# Mutating a nanobody against a Bacillales uracil DNA glycosylase superfamily protein

The target, a uracil DNA glycosylase superfamily protein from Bacillales: MNTDDYLQHFLPYIKDLPEPNQLQRSDLIHPNFLIEKNGNLEMYFSPHNEFINSGAKLVIVGITPGWTQMKRAFQEAKQQLGEGASLDNIIKSSKLVARFAGPMRKHLIEMLDTCGVHEIFGLRSCHLLFDHACDLLHTTSVIKYPVFIKGKNYTGYSPKIEQSTLLKTYAYGAFPEELKKIKSKFLLVPLGKRVSAVISKLVENGEIPGDYCLFGFPHPSGANGHRLKQFAEAKDHLQSIVRAYSRQK

The starting binder, a 125-residue nanobody: EVQLVESGGGVVQPGGSLRLSCAASGFTFGIFTMYWYRQAAGIERELIAYITKNGKTSYVDSVKGRFTISRDNSENTMYLQMNSLRAEDTGLYYCARPTYIGLTGPLAASDLLHWGQGTLVTVSS

Backbone model:
């Protein structure tokens, strides 16, 4: 498996990091963890990005991992490395701690439950997807690795994905190849308009199936002031897709 | 910016040797598979050899046993040692990098986004 090879390259630098509770931005947004830069865009390695849940039945897709996810992943990797964990365990545990937290997770769970996603998996609520039912869930991004522009999180706006060779190659090359590694039939949840646009293009080109894509699903961020309106407008459509997925299993 | 700069080309007699270098910058060299291509006049670029991030090598039949690809990740440099050169080895030699870190194996030129400007090898008496 090639996944362990990337973490192995960065292991010496992870070993040299400060203790997890002393980790700062300048420790991680650093040339030692750079994958590639293109103009003002810089893409960095993070250990959580190497995990792919090939058996997932629900796939949730954001634009790119943010600083908070990156920090949590490295804190976990540093701690697990100090405890002698295997590379595979470091990658998996880093993913589990890094994905969606705080108010964003709460909003995401509420919308998924309203769409009936918990019911089709026999769960009381989708909060269990982040707990003991985590084998059903894969989280990822159209741009797999953390990207910063002038030291700030890239959010999908400036530049647009199509205006950057770096961003295009990951969104339209690497991302569909990652999805092909998921062997289960799955519901696909694009978070927000930018991600939906990428996924719509991939569906049009025949690179990924479109049958169970929850297009119109709002971004769950607290910064999305239009979330409630967006969800109300899309709810009936989203619920119909979830029911269709349930009937085809 | 991703940059690849080839050097070491020149004029050599049949049976001679040359060592080409490809200096890389703007990306983490050690996590990419790297490629050598060549282009004779009037012909499409052809794959010569590639080397994975772990140092595994592959060669096309026409250069096996004569060419050796290697890499030095601490110097961000790939090399092509060319021995027993023949007239048909004449051409522009390019180093190339795939579009993203997951691509490896015998790729088509269209899967290689980043190219050097090339270094000319002329084998003539």
């Amino acid at each position: 498996m090639n996944t362990d090879d990337y973490l192995q390259h960065f292991l010496p630098y992870i070993k040299d990091l400060p203790e997890p509770n002393q980790l700062q931005r300048s420790d991680l947004i650093h040339p030692n963890f750079l994958i590639e830069k293109n103009g003002n865009l810089e893409m960095y390695f993070s250990p959580h990005n190497e995990f792919i849940n090939s058996g997932a039945k629900l796939v949730i897709v954001g634009i790119t991992p943010g600083w908070t996810q990156m920090k949590r992943a490295f804190q976990e990797a540093k701690q697990q490395l100090g405890e002698g964990a295997s590379l595979d365990n470091i990658i998996k545990s880093s993913k589990l701690v890094a994905r969606f937290a705080g108010p964003m997770r709460k909003h995401l769970i509420e919308m998924l439950d309203t769409c009936g996603v918990h019911e089709i998996f026999g769960l009381r609520s989708c909060h269990l997807l982040f707990d003991h039912a985590c084998d059903l869930l894969h989280t990822t991004s159209v741009i797999k690795y953390p990207v910063f522009i002038k030291g700030k999180n890239y959010t999908g706006y400036s530049p647009k994905i199509e205006q950057s060779t770096l961003l295009k190659t990951y969104a339209y090359g690497a991302f569909p190849e990652e999805l092909k590694k998921i062997k289960s039939k799955f519901l696909l949840v694009p978070l927000g308009k930018r991600v939906s646009a990428v996924i719509s293009k991939l569906v049009e080109n025949g690179e990924i199936p479109g049958d169970y894509c929850l297009f119109g699903f709002p971004h769950p961020s607290g910064a999305n002031g239009h979330r409630l309106k967006q969800f109300a407008e899309a709810k009936d459509h989203l619920q119909s897709i979830v029911r269709a997925y349930s009937r085809q299993k | 910016e991703v940059q690849l700069v080839e050097s070491g080309g020149g004029v050599v007699q049949p049976g001679g040797s040359l060592r080409l270098s490809c200096a890389a910058s703007g990306f983490t060299f050690g996590i990419f598979t790297m490629y050598w291509y060549r282009q004779a006049a009037g012909i499409e670029r052809e794959l010569i050899a590639y080397i994975t991030k772990n140092g595994k090598t592959s060669y096309v039949d026409s250069v096996k046993g004569r060419f050796t690809i290697s890499r030095d990740n601490s110097e961000n440099t790939m090399y092509l040692q060319m021995n027993s050169l023949r007239a048909e080895d004449t051409g522009l030699y390019y180093c190339a990098r795939p579009t993203y870190i997951g691509l490896t194996g015998p790729l088509a030129a269209s899967d290689l986004l980043h190219w050097g400007q090339g270094t000319l090898v002329t084998v003539s008496s």

Residues are numbered sequentially along each chain, not by an antibody scheme. The site on the target includes a helical patch (Tyr6, His9, Phe10) beside Asp5, a strand from Ile35 to Asn38, and another helical surface around Thr169 and Tyr170. Of the nanobody's three binding loops, CDR1 meets the strand and the first patch, CDR2 sits near target Asp5, and CDR3 reaches the second surface.

The structures here are modeled and nothing is measured, so read every effect on binding as a prediction. Each mutant is built from the best design so far and compared with it.

1. Does changing glycine 26 to lysine, asparagine 54 to threonine and tyrosine 100 to valine strengthen or weaken the complex? Gly26 in CDR1 pairs backbone to backbone with target Lys37, and Asn54 in CDR2 hydrogen-bonds to target Asp5. Tyr100 in CDR3 rests on target Tyr170, Gly173 and Ala174, hydrogen-bonding to that glycine's backbone. Prediction: Weakens it greatly. No reliable bound arrangement emerges. Valine may be too short to replace the ring, though any of the mutations could be responsible.

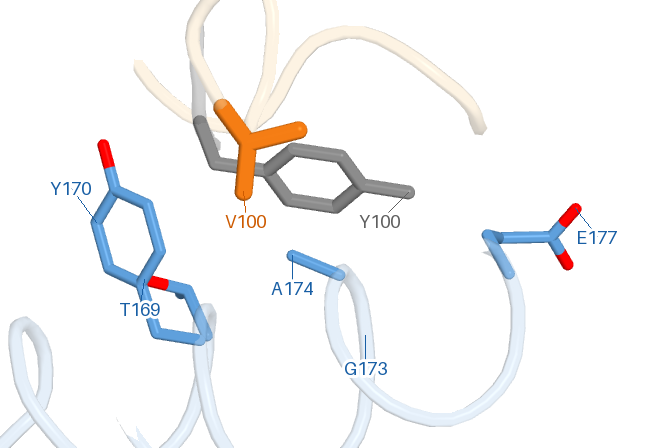
Tyrosine 100 to valine, with the old side chain gray, the new one orange, and target residues including Tyr170, Gly173 and Ala174 blue. In every panel, a dashed line is a polar contact in that particular model; the discussion ignores those that don't recur across predictions.

2. Should we worry that glycine 30 to alanine and asparagine 54 to aspartate might wreck binding? Gly30 in CDR1 grazes target His9, and Asn54 hydrogen-bonds to target Asp5. Prediction: No, they should enhance it, and both carry forward. Ala30 still only grazes the histidine. Asp54 has no lasting contact, and neighboring Lys53 loses its packing and salt bridge with target Asp5. These contacts do not explain the gain.

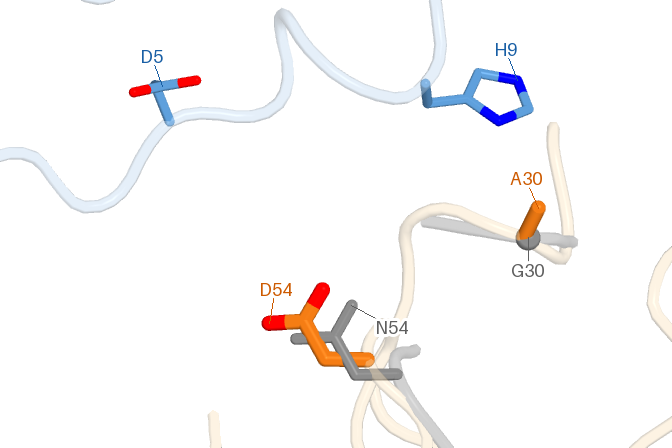
Asparagine 54 to aspartate and glycine 30 to alanine, with target Asp5 and His9.

3. Weaker or stronger: the binder with threonine 28 to serine and tyrosine 100 to asparagine? Thr28 in CDR1 touches target His9 and hydrogen-bonds to the backbone of target Leu34 and Ile35. Tyr100 covers target Tyr170, Gly173 and Ala174. Prediction: Much weaker. The mutant finds no convincing way to sit on the target. Both mutations remove nonpolar surface, and losing the ring may be the more costly.

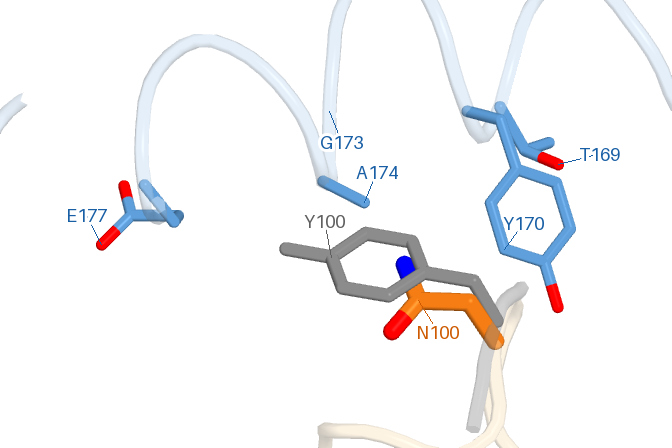
Tyrosine 100 to asparagine, near target Tyr170, Gly173 and Ala174.

4. Does changing proline 98 to alanine, threonine 104 to serine and aspartate 111 to glutamate strengthen or weaken the complex? All sit in CDR3 without consistently touching the target. Prediction: Strengthens it greatly, and all three carry forward. The new residues make no lasting contact either, and binder Leu113 stops packing against target Thr165. The contacts offer no explanation, although the loop may now adopt its bound shape more easily.

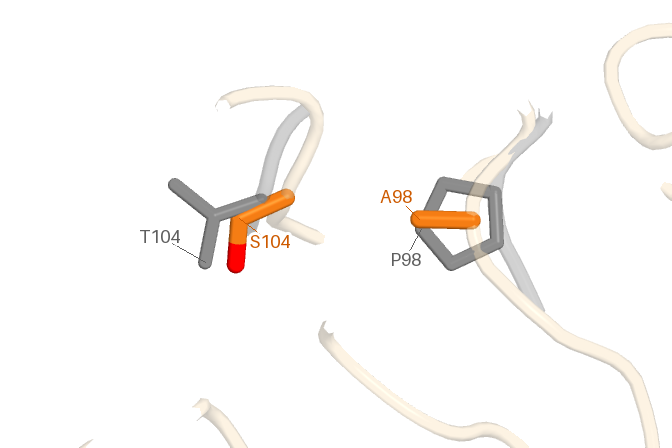
Threonine 104 to serine and proline 98 to alanine, with no target residue close enough to draw.

5. Is there reason to fear for binding with phenylalanine 32 to glutamine and aspartate 54 to serine? Phe32 in CDR1 leans on target Ile35, while Asp54 has no regular partner. Prediction: Yes, binding is expected to worsen. Gln32 loses the isoleucine contact. Ser54 brushes target Asp5, and binder Lys53 packs against that aspartate again. The lost hydrophobic contact plausibly outweighs these additions.

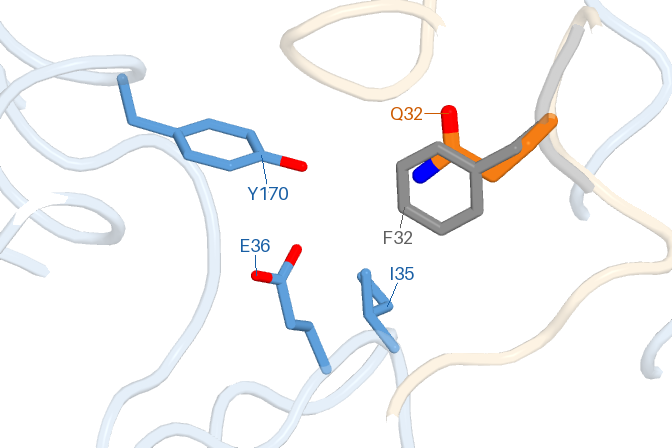
Phenylalanine 32 to glutamine, with target Ile35, Glu36 and Tyr170.

6. Weaker or stronger: the binder with alanine 30 to leucine and isoleucine 31 to phenylalanine? Ala30 grazes target His9, and Ile31 nestles among target Tyr6, His9, Phe10 and Ile35. Prediction: Weaker. Leu30 now packs against target His9, and binder Lys53 regains its salt bridge to target Asp5. However, Phe31 misses target Ile35, and binder Thr28 comes off the histidine. The larger side chains may fit this patch less snugly.

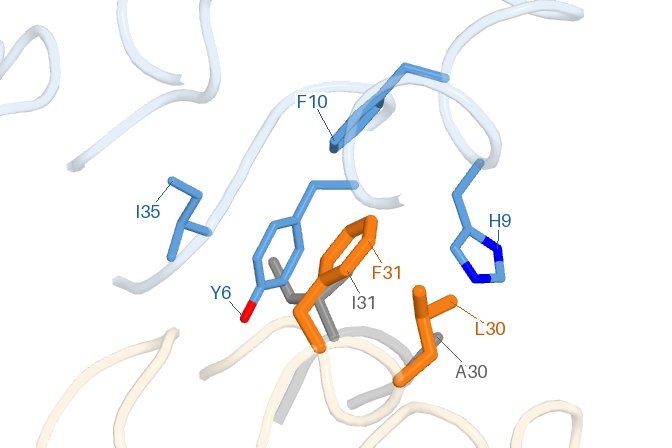
Isoleucine 31 to phenylalanine and alanine 30 to leucine, with target Tyr6, His9, Phe10 and Ile35.

7. Does changing threonine 28 to aspartate, phenylalanine 32 to tyrosine and tyrosine 100 to phenylalanine strengthen or weaken the complex? Thr28 engages target His9, Leu34 and Ile35, Phe32 touches target Ile35, and Tyr100 lies on target Tyr170, Gly173 and Ala174. Prediction: Weakens it greatly. The binder's placement becomes too uncertain to assign contacts. A charge against the target backbone may be costly, but its effect cannot be separated from the hydroxyl changes on the rings.

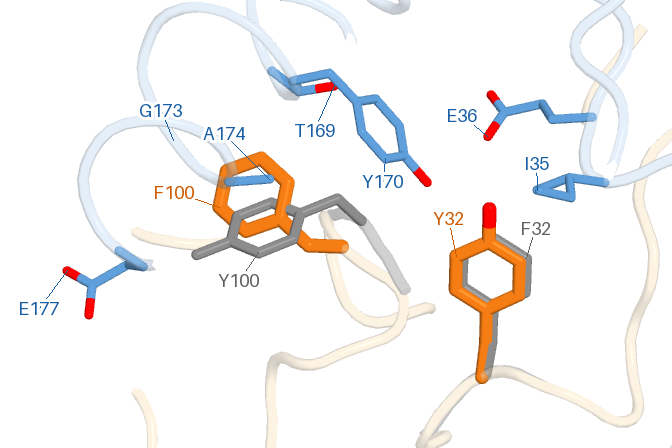
Tyrosine 100 to phenylalanine and phenylalanine 32 to tyrosine, laid onto the earlier design's pose near target Ile35, Glu36, Tyr170 and Gly173.

8. Should we worry that phenylalanine 32 to leucine, aspartate 54 to arginine and lysine 56 to arginine might spoil binding? Phe32 contacts target Ile35, while the two CDR2 residues have no stable target partner. Prediction: Yes, binding is predicted to worsen sharply. Arg54 packs against target Asp5 and forms a salt bridge, but neither Leu32 nor Arg56 holds a contact. The new charge pair apparently cannot offset the other changes, perhaps chiefly the missing ring.

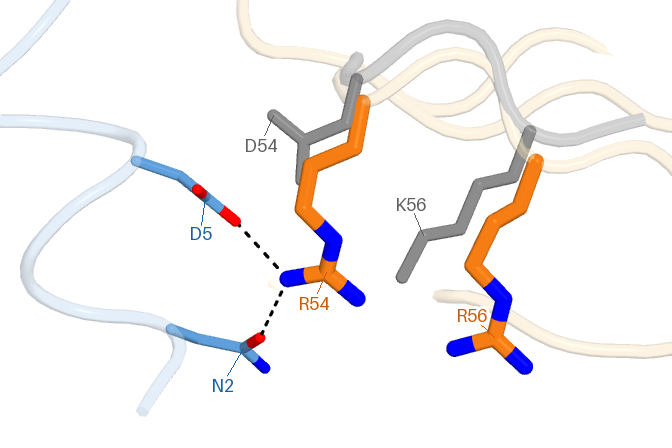
Aspartate 54 to arginine and lysine 56 to arginine, with target Asn2 and Asp5.

9. Weaker or stronger: the binder with arginine 97 to glycine and glycine 102 to alanine? In CDR3, Arg97 forms a salt bridge with target Glu36, and the Gly102 backbone hydrogen-bonds to target Tyr6. Prediction: Much weaker. Both interactions vanish, and the interface shifts. Ala102 meets target Glu177, and binder Thr99 trades packing against target Thr169 for hydrogen bonds to target Tyr6 and Tyr170. Target Glu36 touches binder Phe32 instead of Val2, and binder Gly26 loses its backbone bond. The salt bridge may have been holding the binder in register.

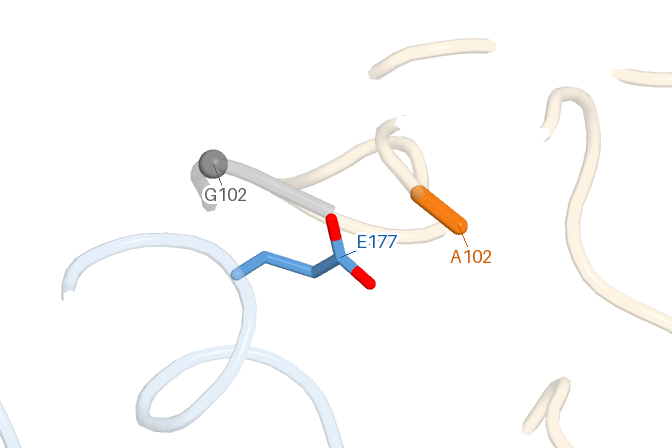
Glycine 102 to alanine beside target Glu177, with the old binder laid onto the new pose.

10. Does changing aspartate 54 to arginine and arginine 97 to serine strengthen or weaken the complex? Asp54 has no lasting contact, while Arg97 pairs with target Glu36. Prediction: Weakens it greatly. No dependable bound structure appears. Serine cannot replace arginine's reach or charge, which again suggests that the salt bridge matters, though Arg54 may share the blame.

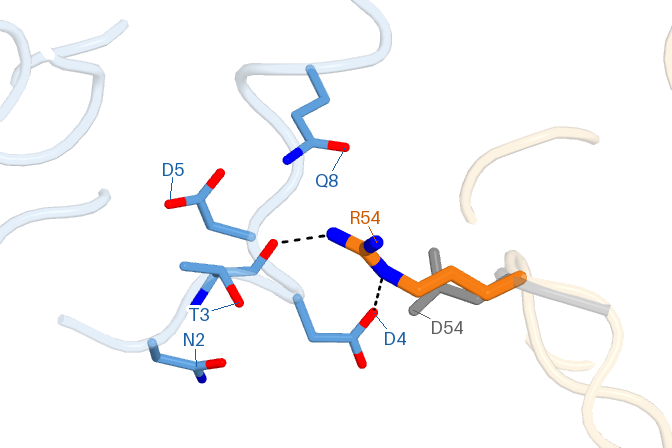
Aspartate 54 to arginine, near target Asp4, Asp5 and Gln8.

11. Are phenylalanine 32 to asparagine and isoleucine 101 to valine cause for worry? Phe32 touches target Ile35. Ile101 in CDR3 fits against target Tyr6, Ile35 and Tyr145, and its backbone hydrogen-bonds to target Tyr170. Prediction: Yes, binding should worsen. Val101 keeps only the hydrogen bond and the contact with target Tyr6. Asn32 and binder Ile31 also come away from target Ile35, so the smaller side chains probably loosen the hydrophobic cluster around it.

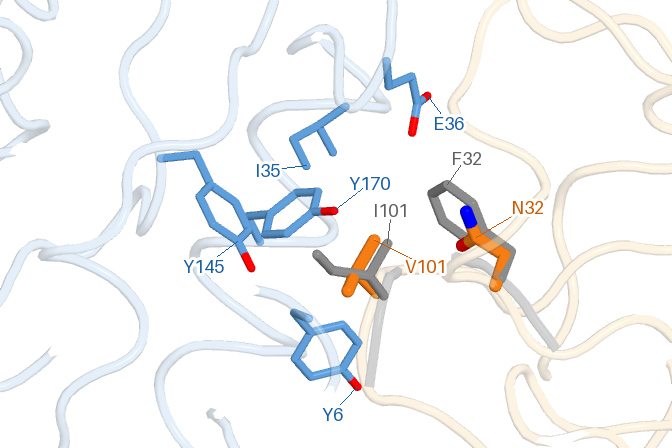
Isoleucine 101 to valine and phenylalanine 32 to asparagine, with target Tyr6, Ile35, Tyr145 and Tyr170.

12. Weaker or stronger: the binder with threonine 52 to aspartate and threonine 99 to asparagine? Thr52 in CDR2 makes no consistent contact, and Thr99 in CDR3 rests against target Thr169. Prediction: Stronger, and both mutations carry forward. Asn99 rests on the same threonine, and Asp52 gains no partner, so the contacts leave the improvement unexplained.

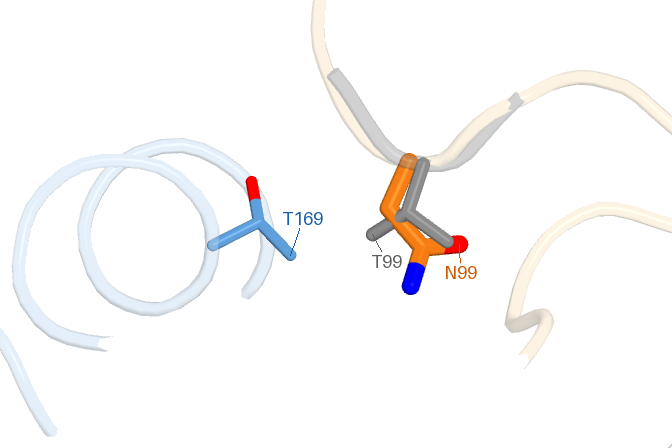
Threonine 99 to asparagine, with target Thr169.

13. Does changing isoleucine 31 to leucine and lysine 53 to asparagine strengthen or weaken the complex? Ile31 sits among target Tyr6, His9, Phe10 and Ile35, and Lys53 lies against target Tyr6. Prediction: Does neither appreciably, and the best design so far stays. The new residues keep all those contacts. Leucine matches isoleucine in size and greasiness, and position 53 seems not to need its charge here.

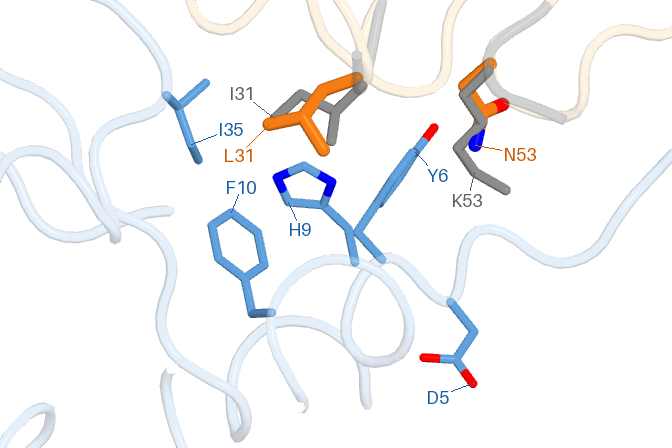
Isoleucine 31 to leucine and lysine 53 to asparagine, with target Tyr6, His9, Phe10 and Ile35.

14. Should we worry that phenylalanine 27 to leucine and threonine 28 to isoleucine might wreck binding? Phe27 in CDR1 presses against target Glu36, and Thr28 hydrogen-bonds to the backbone of target Leu34 and Ile35. Prediction: Yes, binding is expected to weaken. Leu27 only skims target Ile35. Ile28 exchanges the hydrogen bonds for packing against target His9, Phe10 and Leu34, and binder Gly26 loses its bond to target Lys37. Extra nonpolar contact seems a poor substitute for pairing with the strand.

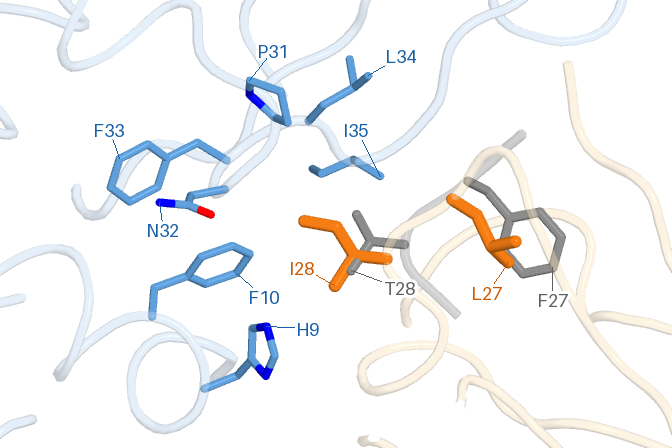
Threonine 28 to isoleucine and phenylalanine 27 to leucine, near target His9, Phe10, Leu34 and Ile35.

15. Weaker or stronger: the binder with glycine 26 to proline, glycine 102 to threonine and leucine 113 to phenylalanine? The glycine backbones hydrogen-bond to target Lys37 and Tyr6 respectively, and Leu113 in CDR3 brushes target Thr165 and Thr169. Prediction: Weaker. Pro26 merely grazes target Glu36 and Lys37. Thr102 packs against target Tyr6, binder Ile101 takes over the hydrogen bond to it, and Phe113 settles on target Thr169. Rigid proline may disrupt the strand pairing, though it is not tested alone.

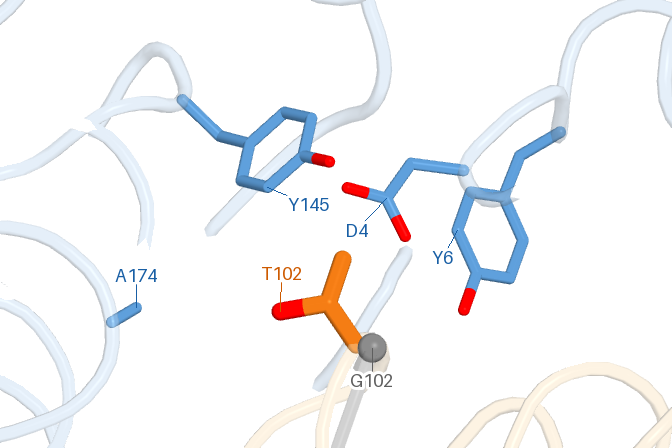
Glycine 102 to threonine, with target Asp4, Tyr6, Tyr145 and Ala174.

16. Does changing phenylalanine 32 to isoleucine and lysine 53 to arginine strengthen or weaken the complex? Phe32 touches target Ile35, and Lys53 touches target Tyr6. Prediction: Weakens it. Arg53 keeps the tyrosine contact and adds a hydrogen bond to the backbone of target Asp5, but binder Ile32 and Ile31 both miss target Ile35. Being hydrophobic seems insufficient at position 32, which probably needs the ring's reach too.

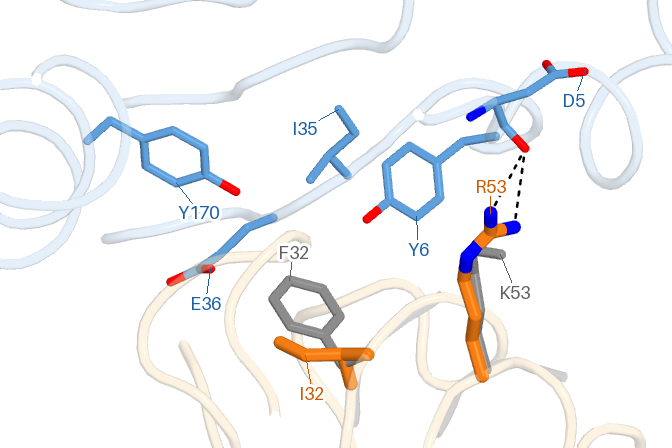
Lysine 53 to arginine and phenylalanine 32 to isoleucine, near target Asp5, Tyr6 and Ile35.

The best design overall is mutant 12, which has a confidently modeled interface and is predicted to bind far better than the start. It carries Ala30 and Asp54 from mutant 2, Ala98, Ser104 and Glu111 from mutant 4, and its own Asp52 and Asn99.

Its sequence: EVQLVESGGGVVQPGGSLRLSCAASGFTFAIFTMYWYRQAAGIERELIAYIDKDGKTSYVDSVKGRFTISRDNSENTMYLQMNSLRAEDTGLYYCARANYIGLSGPLAASELLHWGQGTLVTVSS

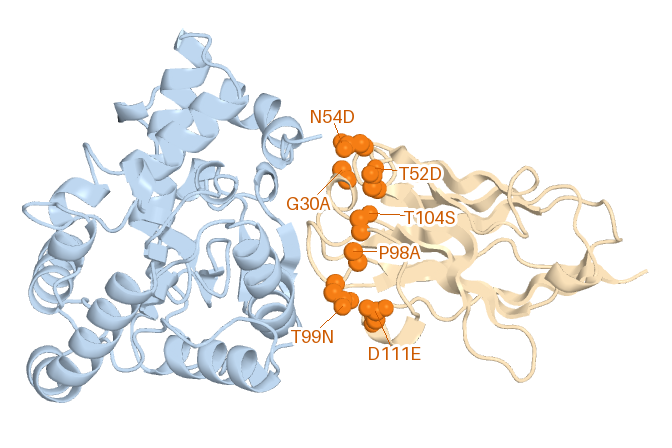
The whole final complex, with the target pale blue, the binder pale orange, and side chains that differ from the start as orange spheres.

What does this target want from a binder? Every mutant combines mutations, so lessons about single positions are inferences. Along the target strand, the predictions favor binder Gly26 and Thr28 for hydrogen bonds to the backbone, with Phe27 and a positively charged Arg97 against target Glu36. Around target Tyr6 and Ile35, they favor a hydrophobic cluster from the binder: isoleucine or leucine at 31, phenylalanine at 32 and isoleucine at 101, followed by glycine at 102. On the helix around target Tyr170, they favor tyrosine at binder position 100, with a small polar residue such as asparagine at 99.

The predictions disfavor shrinking these anchors, crowding positions 30 and 31, or trading strand hydrogen bonds for bulk. Added contacts with target Asp5 never make up for such changes. The predicted gains come from modest mutations at or beyond the edge of the interface that leave its anchors in place.